Fitting a minibinder to a Flavobacteriales glycosyl transferase

A surface that mixes aromatic rings and aliphatic side chains with many charged groups poses a double problem: a binder must cover the greasy parts without stripping water from charges it cannot pair. The target here, a group 2 family glycosyl transferase from Flavobacteriales (possibly one domain of it), offers such a surface. All structures and outcomes below come from prediction rather than measurement, and real binding may differ.

Target sequence: MQKISVFIIAYNEEKIIEKCLKKLSWANEIIVVDSGSTDKTIRICEKLGAKVIYNKFENFGKQKQFALNQTTNNWVLSLDADEVLSDELISEIKNIDFSCNGYLIPRTHVFLHKIFKSGSENKKPILRFFNKKQGKFIENKVHEIITVDGEIGVLKNEMLHFTVFDISTAIQKQIKYSLLSGEFLFEKGKKASLAKVIIKFPFDFIRFYFLHRNFLNGYQGFIWSMLSAFGSFIKYAKLYDLHQNKDS

Starting binder: MRRRPSRSEEDVELARYLLRQIRRAKRRADPRGAAELSRALDELFDIVDDDDPDDIASRLQALQSRVAKYLR

Predicted structure:
Amino acid sequence: MQKISVFIIAYNEEKIIEKCLKKLSWANEIIVVDSGSTDKTIRICEKLGAKVIYNKFENFGKQKQFALNQTTNNWVLSLDADEVLSDELISEIKNIDFSCNGYLIPRTHVFLHKIFKSGSENKKPILRFFNKKQGKFIENKVHEIITVDGEIGVLKNEMLHFTVFDISTAIQKQIKYSLLSGEFLFEKGKKASLAKVIIKFPFDFIRFYFLHRNFLNGYQGFIWSMLSAFGSFIKYAKLYDLHQNKDS
Amino acid sequence: MRRRPSRSEEDVELARYLLRQIRRAKRRADPRGAAELSRALDELFDIVDDDDPDDIASRLQALQSRVAKYLR
């Protein structure tokens, strides 16, 4: 059995970090790199046996690379503070034969406390568990991309990704993302007609709710599809409005 | 720290970063490389425009990996 270090970056994660860390007691080392939390995040991490290290936040890629560099074991698990390992995944990791240099882990969406059964990102595997002598973050100026030399395996059991806990937060995050996306498209000269703005919502609701099968995810799947389609509307409304103001 | 981006801000920041890097690489590339980078730019816009909000981060990462050989 190889010794395993888990590394996590955190900033104001008091609502979820305890649930995350409670599933990590099997790990030989838990590193939490905090960027100046003002809530209970640090206190919770220390209570649950994590080594908490401060680092000024520049971007997610640099922060994760810094956290990786603090680990002392060769085998490392990269985990976000809002991710929780299933018990089945923990058992699978404990019984791994380390024949590959890295492993993809399925990630299941949890939205408003509902574990999603379907959706475009549901259970999509992501590279998180690797030998740091054979793997590294590349192009870590802006985003965390992990590359591993050699064979990469895929684990069967999932971790849970807790994206939002309440509707207010879901709405705020959707609006912010949609406005930034509209600005990005505007900067590249993308145009939108008023007709496109109007039709995006119903078209994308049908796509998200029916084609992506979010009707299988309870009332939370309906809310997610409504918010996502409304996000498409906001993006195109922002894009349209930016062009009207520029031409004025 | 005066400002810490959210996860959604990080995705848009990655898209802007890739735009700059691909444009820079395109100016230096031979005709075949420039054509591939032009297709990558079109894909970058499609990723932000298609907007499955749960899919954007993974698609941006895949694009970054595919064009990495052109970026220095």

The binder has 72 residues and three helices. Each step mutates the best design so far, called the parent, and is compared with it. Target residues are always labelled as such; all others are the binder's.

1. V12R, in helix 1, brings a large predicted loss. In the parent, V12 rests against target L180, whereas the mutant cannot be placed on the target with confidence. A long, charged arginine probably suits this nonpolar spot poorly, though there are no reliable new contacts to confirm it. The parent stays.

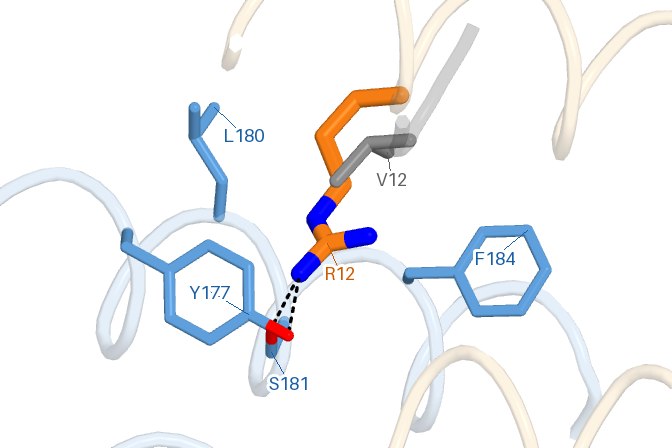
V12R near target Y177, L180, S181 and F184, with the old side chain in gray, the new one in orange and target residues in blue. Dashes in these pictures mark polar contacts in a single prediction; a bond that most other predictions lack is treated as absent in the text.

2. With A15I in helix 1 and F45Y in helix 2, predicted binding is weaker. I15 touches target F184 as the alanine did, while Y45 keeps target K188 but trades target L185 for F184. The binder shifts, and D49 loses its salt bridge to target K235. Added bulk around target F184 may be responsible, but the mutations cannot be judged separately. Neither is kept.

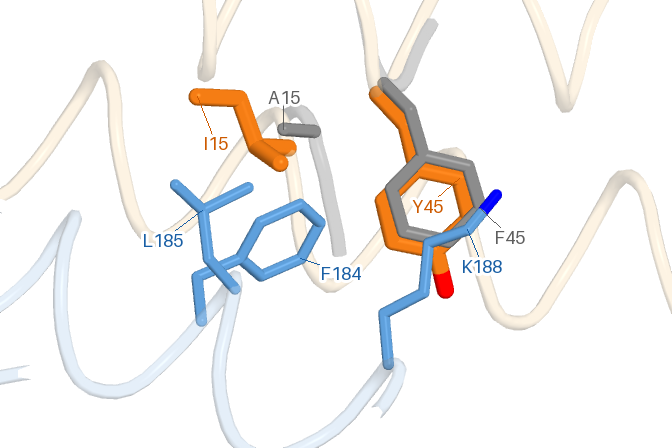
F45Y and A15I beside target F184, L185 and K188.

3. The design carrying Y17F in helix 1 and V48A in helix 2 is expected to be a much weaker binder. In the parent, Y17 lies against target V142, and V48 nestles among target S181, F184 and L185, with a backbone hydrogen bond to target K235. The mutant has no dependable placement. Alanine could leave a cavity, but the missing tyrosine hydroxyl may also matter. Both are dropped.

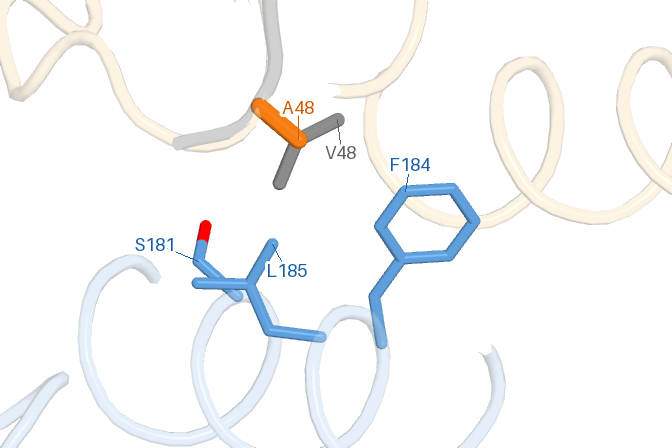
V48A among target S181, F184 and L185.

4. R23V in helix 1, together with L71A in helix 3, makes predicted binding far weaker. R23 sits near the like charge of target K188, and L71 has no lasting target contact, so the contacts do not explain why the modelled complex becomes uncertain. Perhaps the binder's own fold suffers, since valine is a poor helix former and leucines often hold helices together. The parent is unchanged.

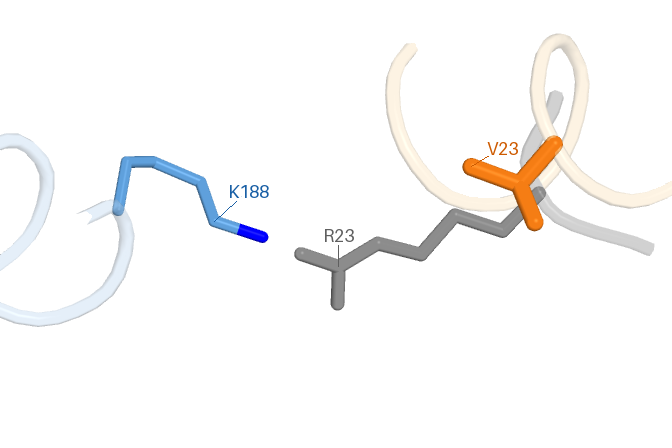
R23V near target K188.

5. Pairing R4V in the opening loop with V48I gives a predicted loss. R4 hydrogen-bonds to target Y11 and lies against it and target F57, but the shorter valine only grazes target Y11 and F60. I48 keeps the same partners as V48. The lost arginine contacts are the more visible change, yet either mutation could be costly, and both are set aside.

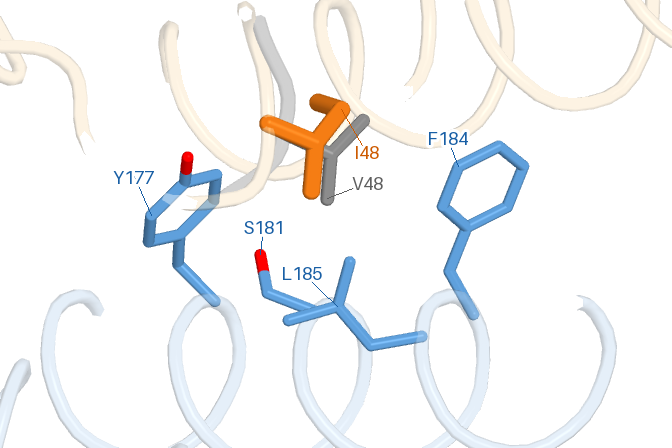
V48I with target Y177, S181, F184 and L185.

6. D49A, in helix 2, is expected to make a weaker binder. The aspartate forms salt bridges with target K190 and K235 and a hydrogen bond with target Y236. Alanine retains only the contact with target L185 and the backbone hydrogen bond to target K235, and the binder moves. The carboxylate seems to anchor this end of the helix by pairing with the lysines. D49 stays.

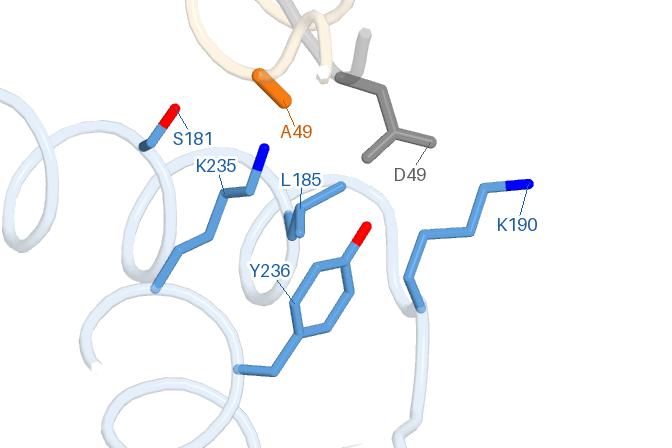
D49A facing target S181, L185, K190, K235 and Y236.

7. With R23E in helix 1 and S65R in helix 3, predicted binding is stronger. E23 makes no persistent contact, but the positive charge near target K188 is gone. S65 only brushes target I145, whereas the longer R65 reaches target L104. D51 also gains hydrogen bonds to target S178 and the backbone of target S232. Less repulsion and better packing are both plausible causes, and neither is isolated. This design becomes the parent.

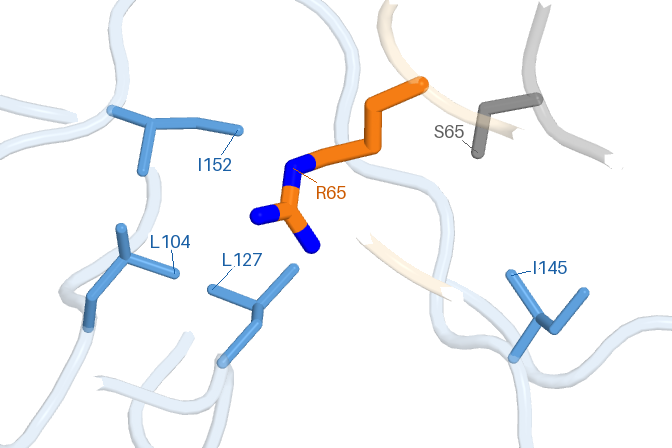
S65R with target L104, L127, I145 and I152.

8. P53F, in the loop between helices 2 and 3, produces a predicted loss. Proline sits against target K173 and Y177; phenylalanine keeps Y177 but exchanges K173 for target Q174. Next door, D54 loses its salt bridge to target K173, and D51 its hydrogen bond to target S178. Proline's rigid backbone may hold these acidic neighbours in position, so it is retained.

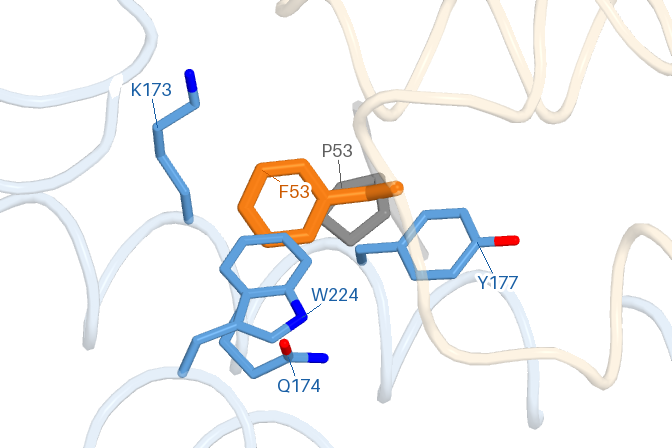
P53F beside target K173, Q174, Y177 and W224.

9. D50E, at the end of helix 2, leaves predicted binding about the same. Either acid forms a salt bridge with target R207, which suggests that this pairing tolerates an extra methylene group. With no clear advantage to glutamate, the parent keeps D50.

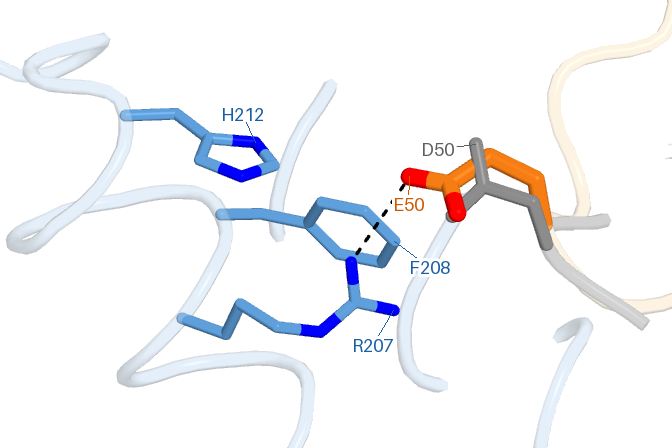
D50E near target R207, F208 and H212.

10. Combining I47V in helix 2 with P53E yields what is expected to be a weaker binder. I47 has only a glancing contact with target Y177, and V47 has no regular partner. E53 leaves target K173 and Y177 for target S120. The whole binder shifts, and R4 comes away from target Y11 and F57. This fits a structural role for the proline, although I47V may contribute. Neither is carried forward.

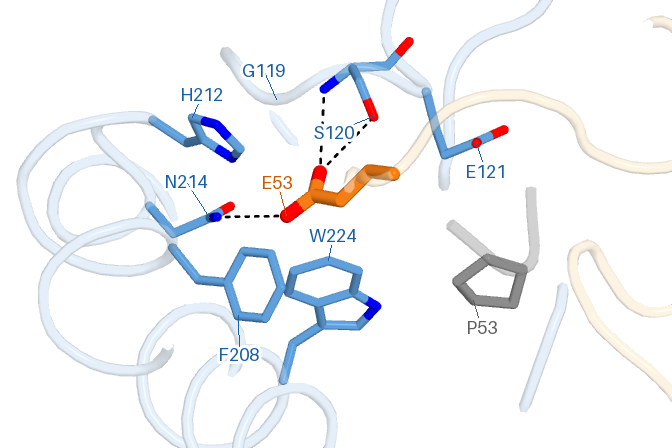
P53E, with the old binder laid onto the new pose, near target S120, E121, F208 and W224.

11. V48I, now on its own, results in a predicted loss. Isoleucine keeps the valine's contacts with target S181 and F184 and adds target L185 and a backbone hydrogen bond to target K235. However, D49 no longer lies against target Y236, and D51 loses its hydrogen bond to target S178. The extra carbon may nudge these residues out of place, so additional contacts need not mean a better fit. V48 remains.

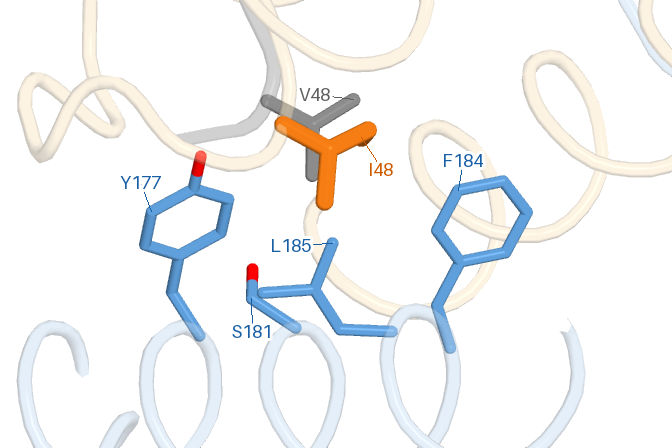
V48I against target Y177, S181, F184 and L185.

12. S8N in helix 1 and D49F together bring a large predicted loss. N8 stays against target Y177 and adds a hydrogen bond to the backbone of target K173. F49 spreads over target L185, K190, Y236 and L239, but gives up the salt bridges to target K190 and K235 and the hydrogen bond to target Y236. As with D49A, nonpolar contact seems not to replace the charge, though S8N may share the blame. Both are discarded.

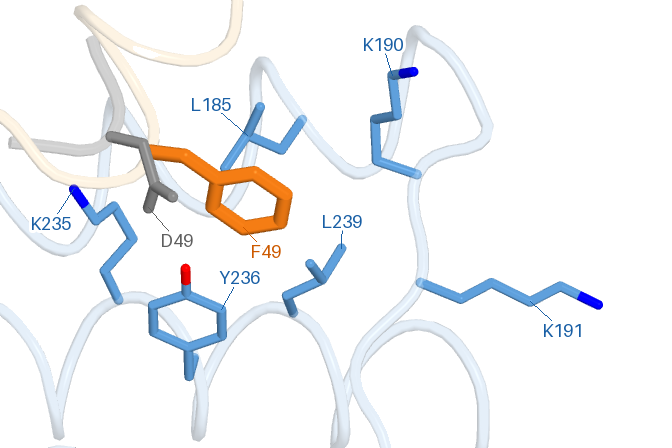
D49F among target L185, K190, K191, K235, Y236 and L239.

13. Q64H, in helix 3, delivers a predicted gain. Both glutamine and histidine lean on target I145, and elsewhere L44 now meets target F184 and D51 meets target S232. The flat, less flexible ring may sit better on the isoleucine, but the contacts alone do not settle the cause. The mutant becomes the parent.

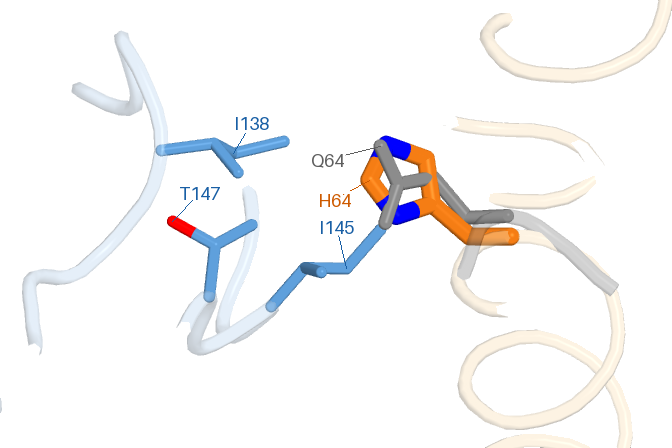
Q64H beside target I138, I145 and T147.

14. When L14H in helix 1 joins P53Y, predicted binding is much weaker. L14 touches target H143 and I145, while the more polar histidine keeps only H143. Y53 abandons target K173 and Y177 and scarcely reaches target W224. Each mutation removes nonpolar contact, and their shares of the loss are unknown. The parent stands.

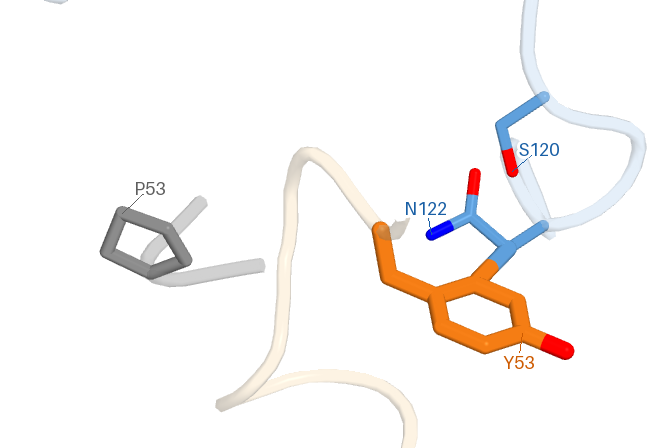
P53Y, with the old binder laid onto the new pose, near target S120 and N122.

15. The S58D mutant, altered in helix 3, is expected to be a weaker binder. Aspartate preserves the serine's contact with target I126 and adds a salt bridge to target R107. Elsewhere, Y17 loses target I138, and V48 loses a backbone hydrogen bond to target Y177. The new ion pair may not repay the cost of taking water from a carboxylate beside an isoleucine. S58 is kept.

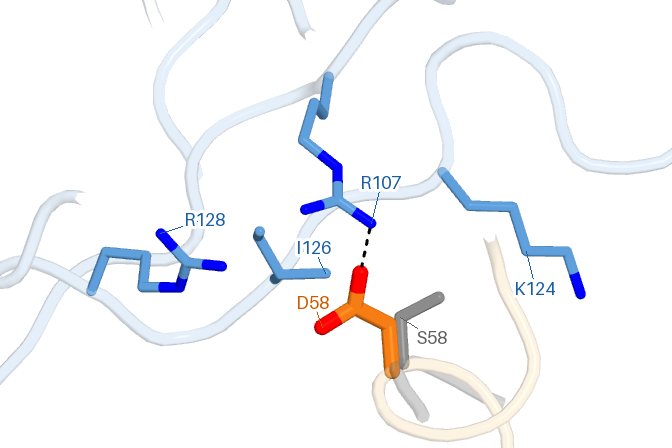
S58D with target R107, K124, I126 and R128.

16. For I56W, in helix 3, predicted binding is weaker. I56 rests on target Y177, but tryptophan loses that contact and only skims target S181. V12 also parts from target Y177, and E9 from target L180. The indole is probably too large for this spot and disturbs the seating of helix 1. It is not adopted.

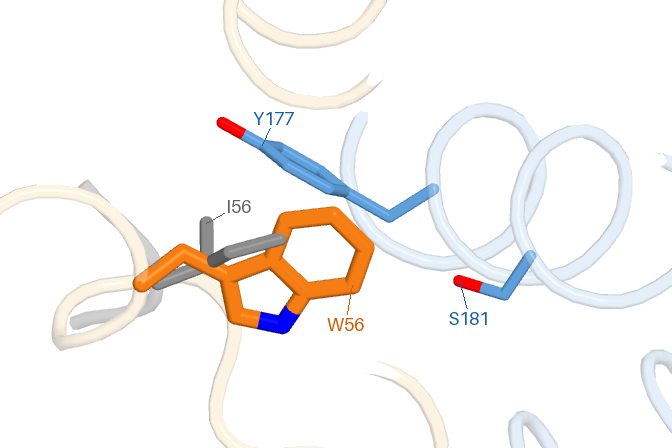
I56W near target Y177 and S181.

The best design is the one from step 13, which carries R23E, Q64H and S65R. Its modelled interface is confident, and it is expected to be a much stronger binder than the starting design.

Final binder: MRRRPSRSEEDVELARYLLRQIERAKRRADPRGAAELSRALDELFDIVDDDDPDDIASRLQALHRRVAKYLR

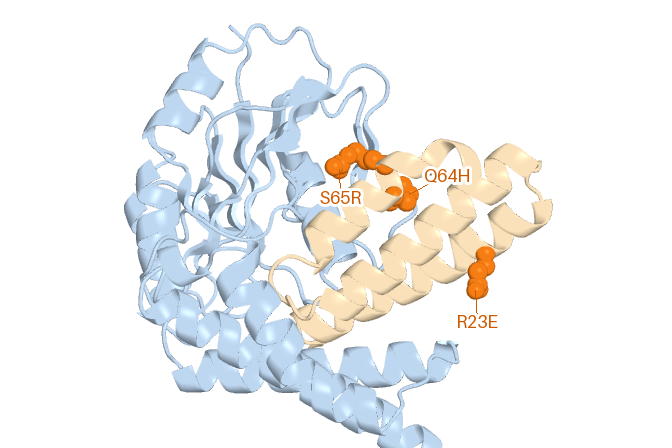
The final complex, with the target in pale blue, the binder in pale orange and the side chains that differ from the start as orange spheres.

The predictions favor a close, nonpolar fit along the target helix bearing Y177, L180, F184 and L185. The binder covers it with V12, A15, L44, F45, V48, P53 and I56. Valine suits positions 12 and 48, and isoleucine suits 56. Arginine at 12, tryptophan at 56 and even isoleucine at 48 are best avoided, and every design that replaces P53 is predicted to bind less well.

Beside this patch, the predictions favor acidic side chains facing the target's positive charges: aspartate at 49 for target K235 and Y236, and either aspartate or glutamate at 50 for target R207. Nonpolar residues at 49 fare poorly. A salt bridge is no guarantee, however, and serine is preferred to aspartate at 58.

At the edges, histidine at 64 is favored against target I145. Glutamate at 23 and arginine at 65, which reaches target L104, are supported only as a pair. R4, L14 and Y17 all touch the target and seem worth keeping, although each is tested only alongside another mutation.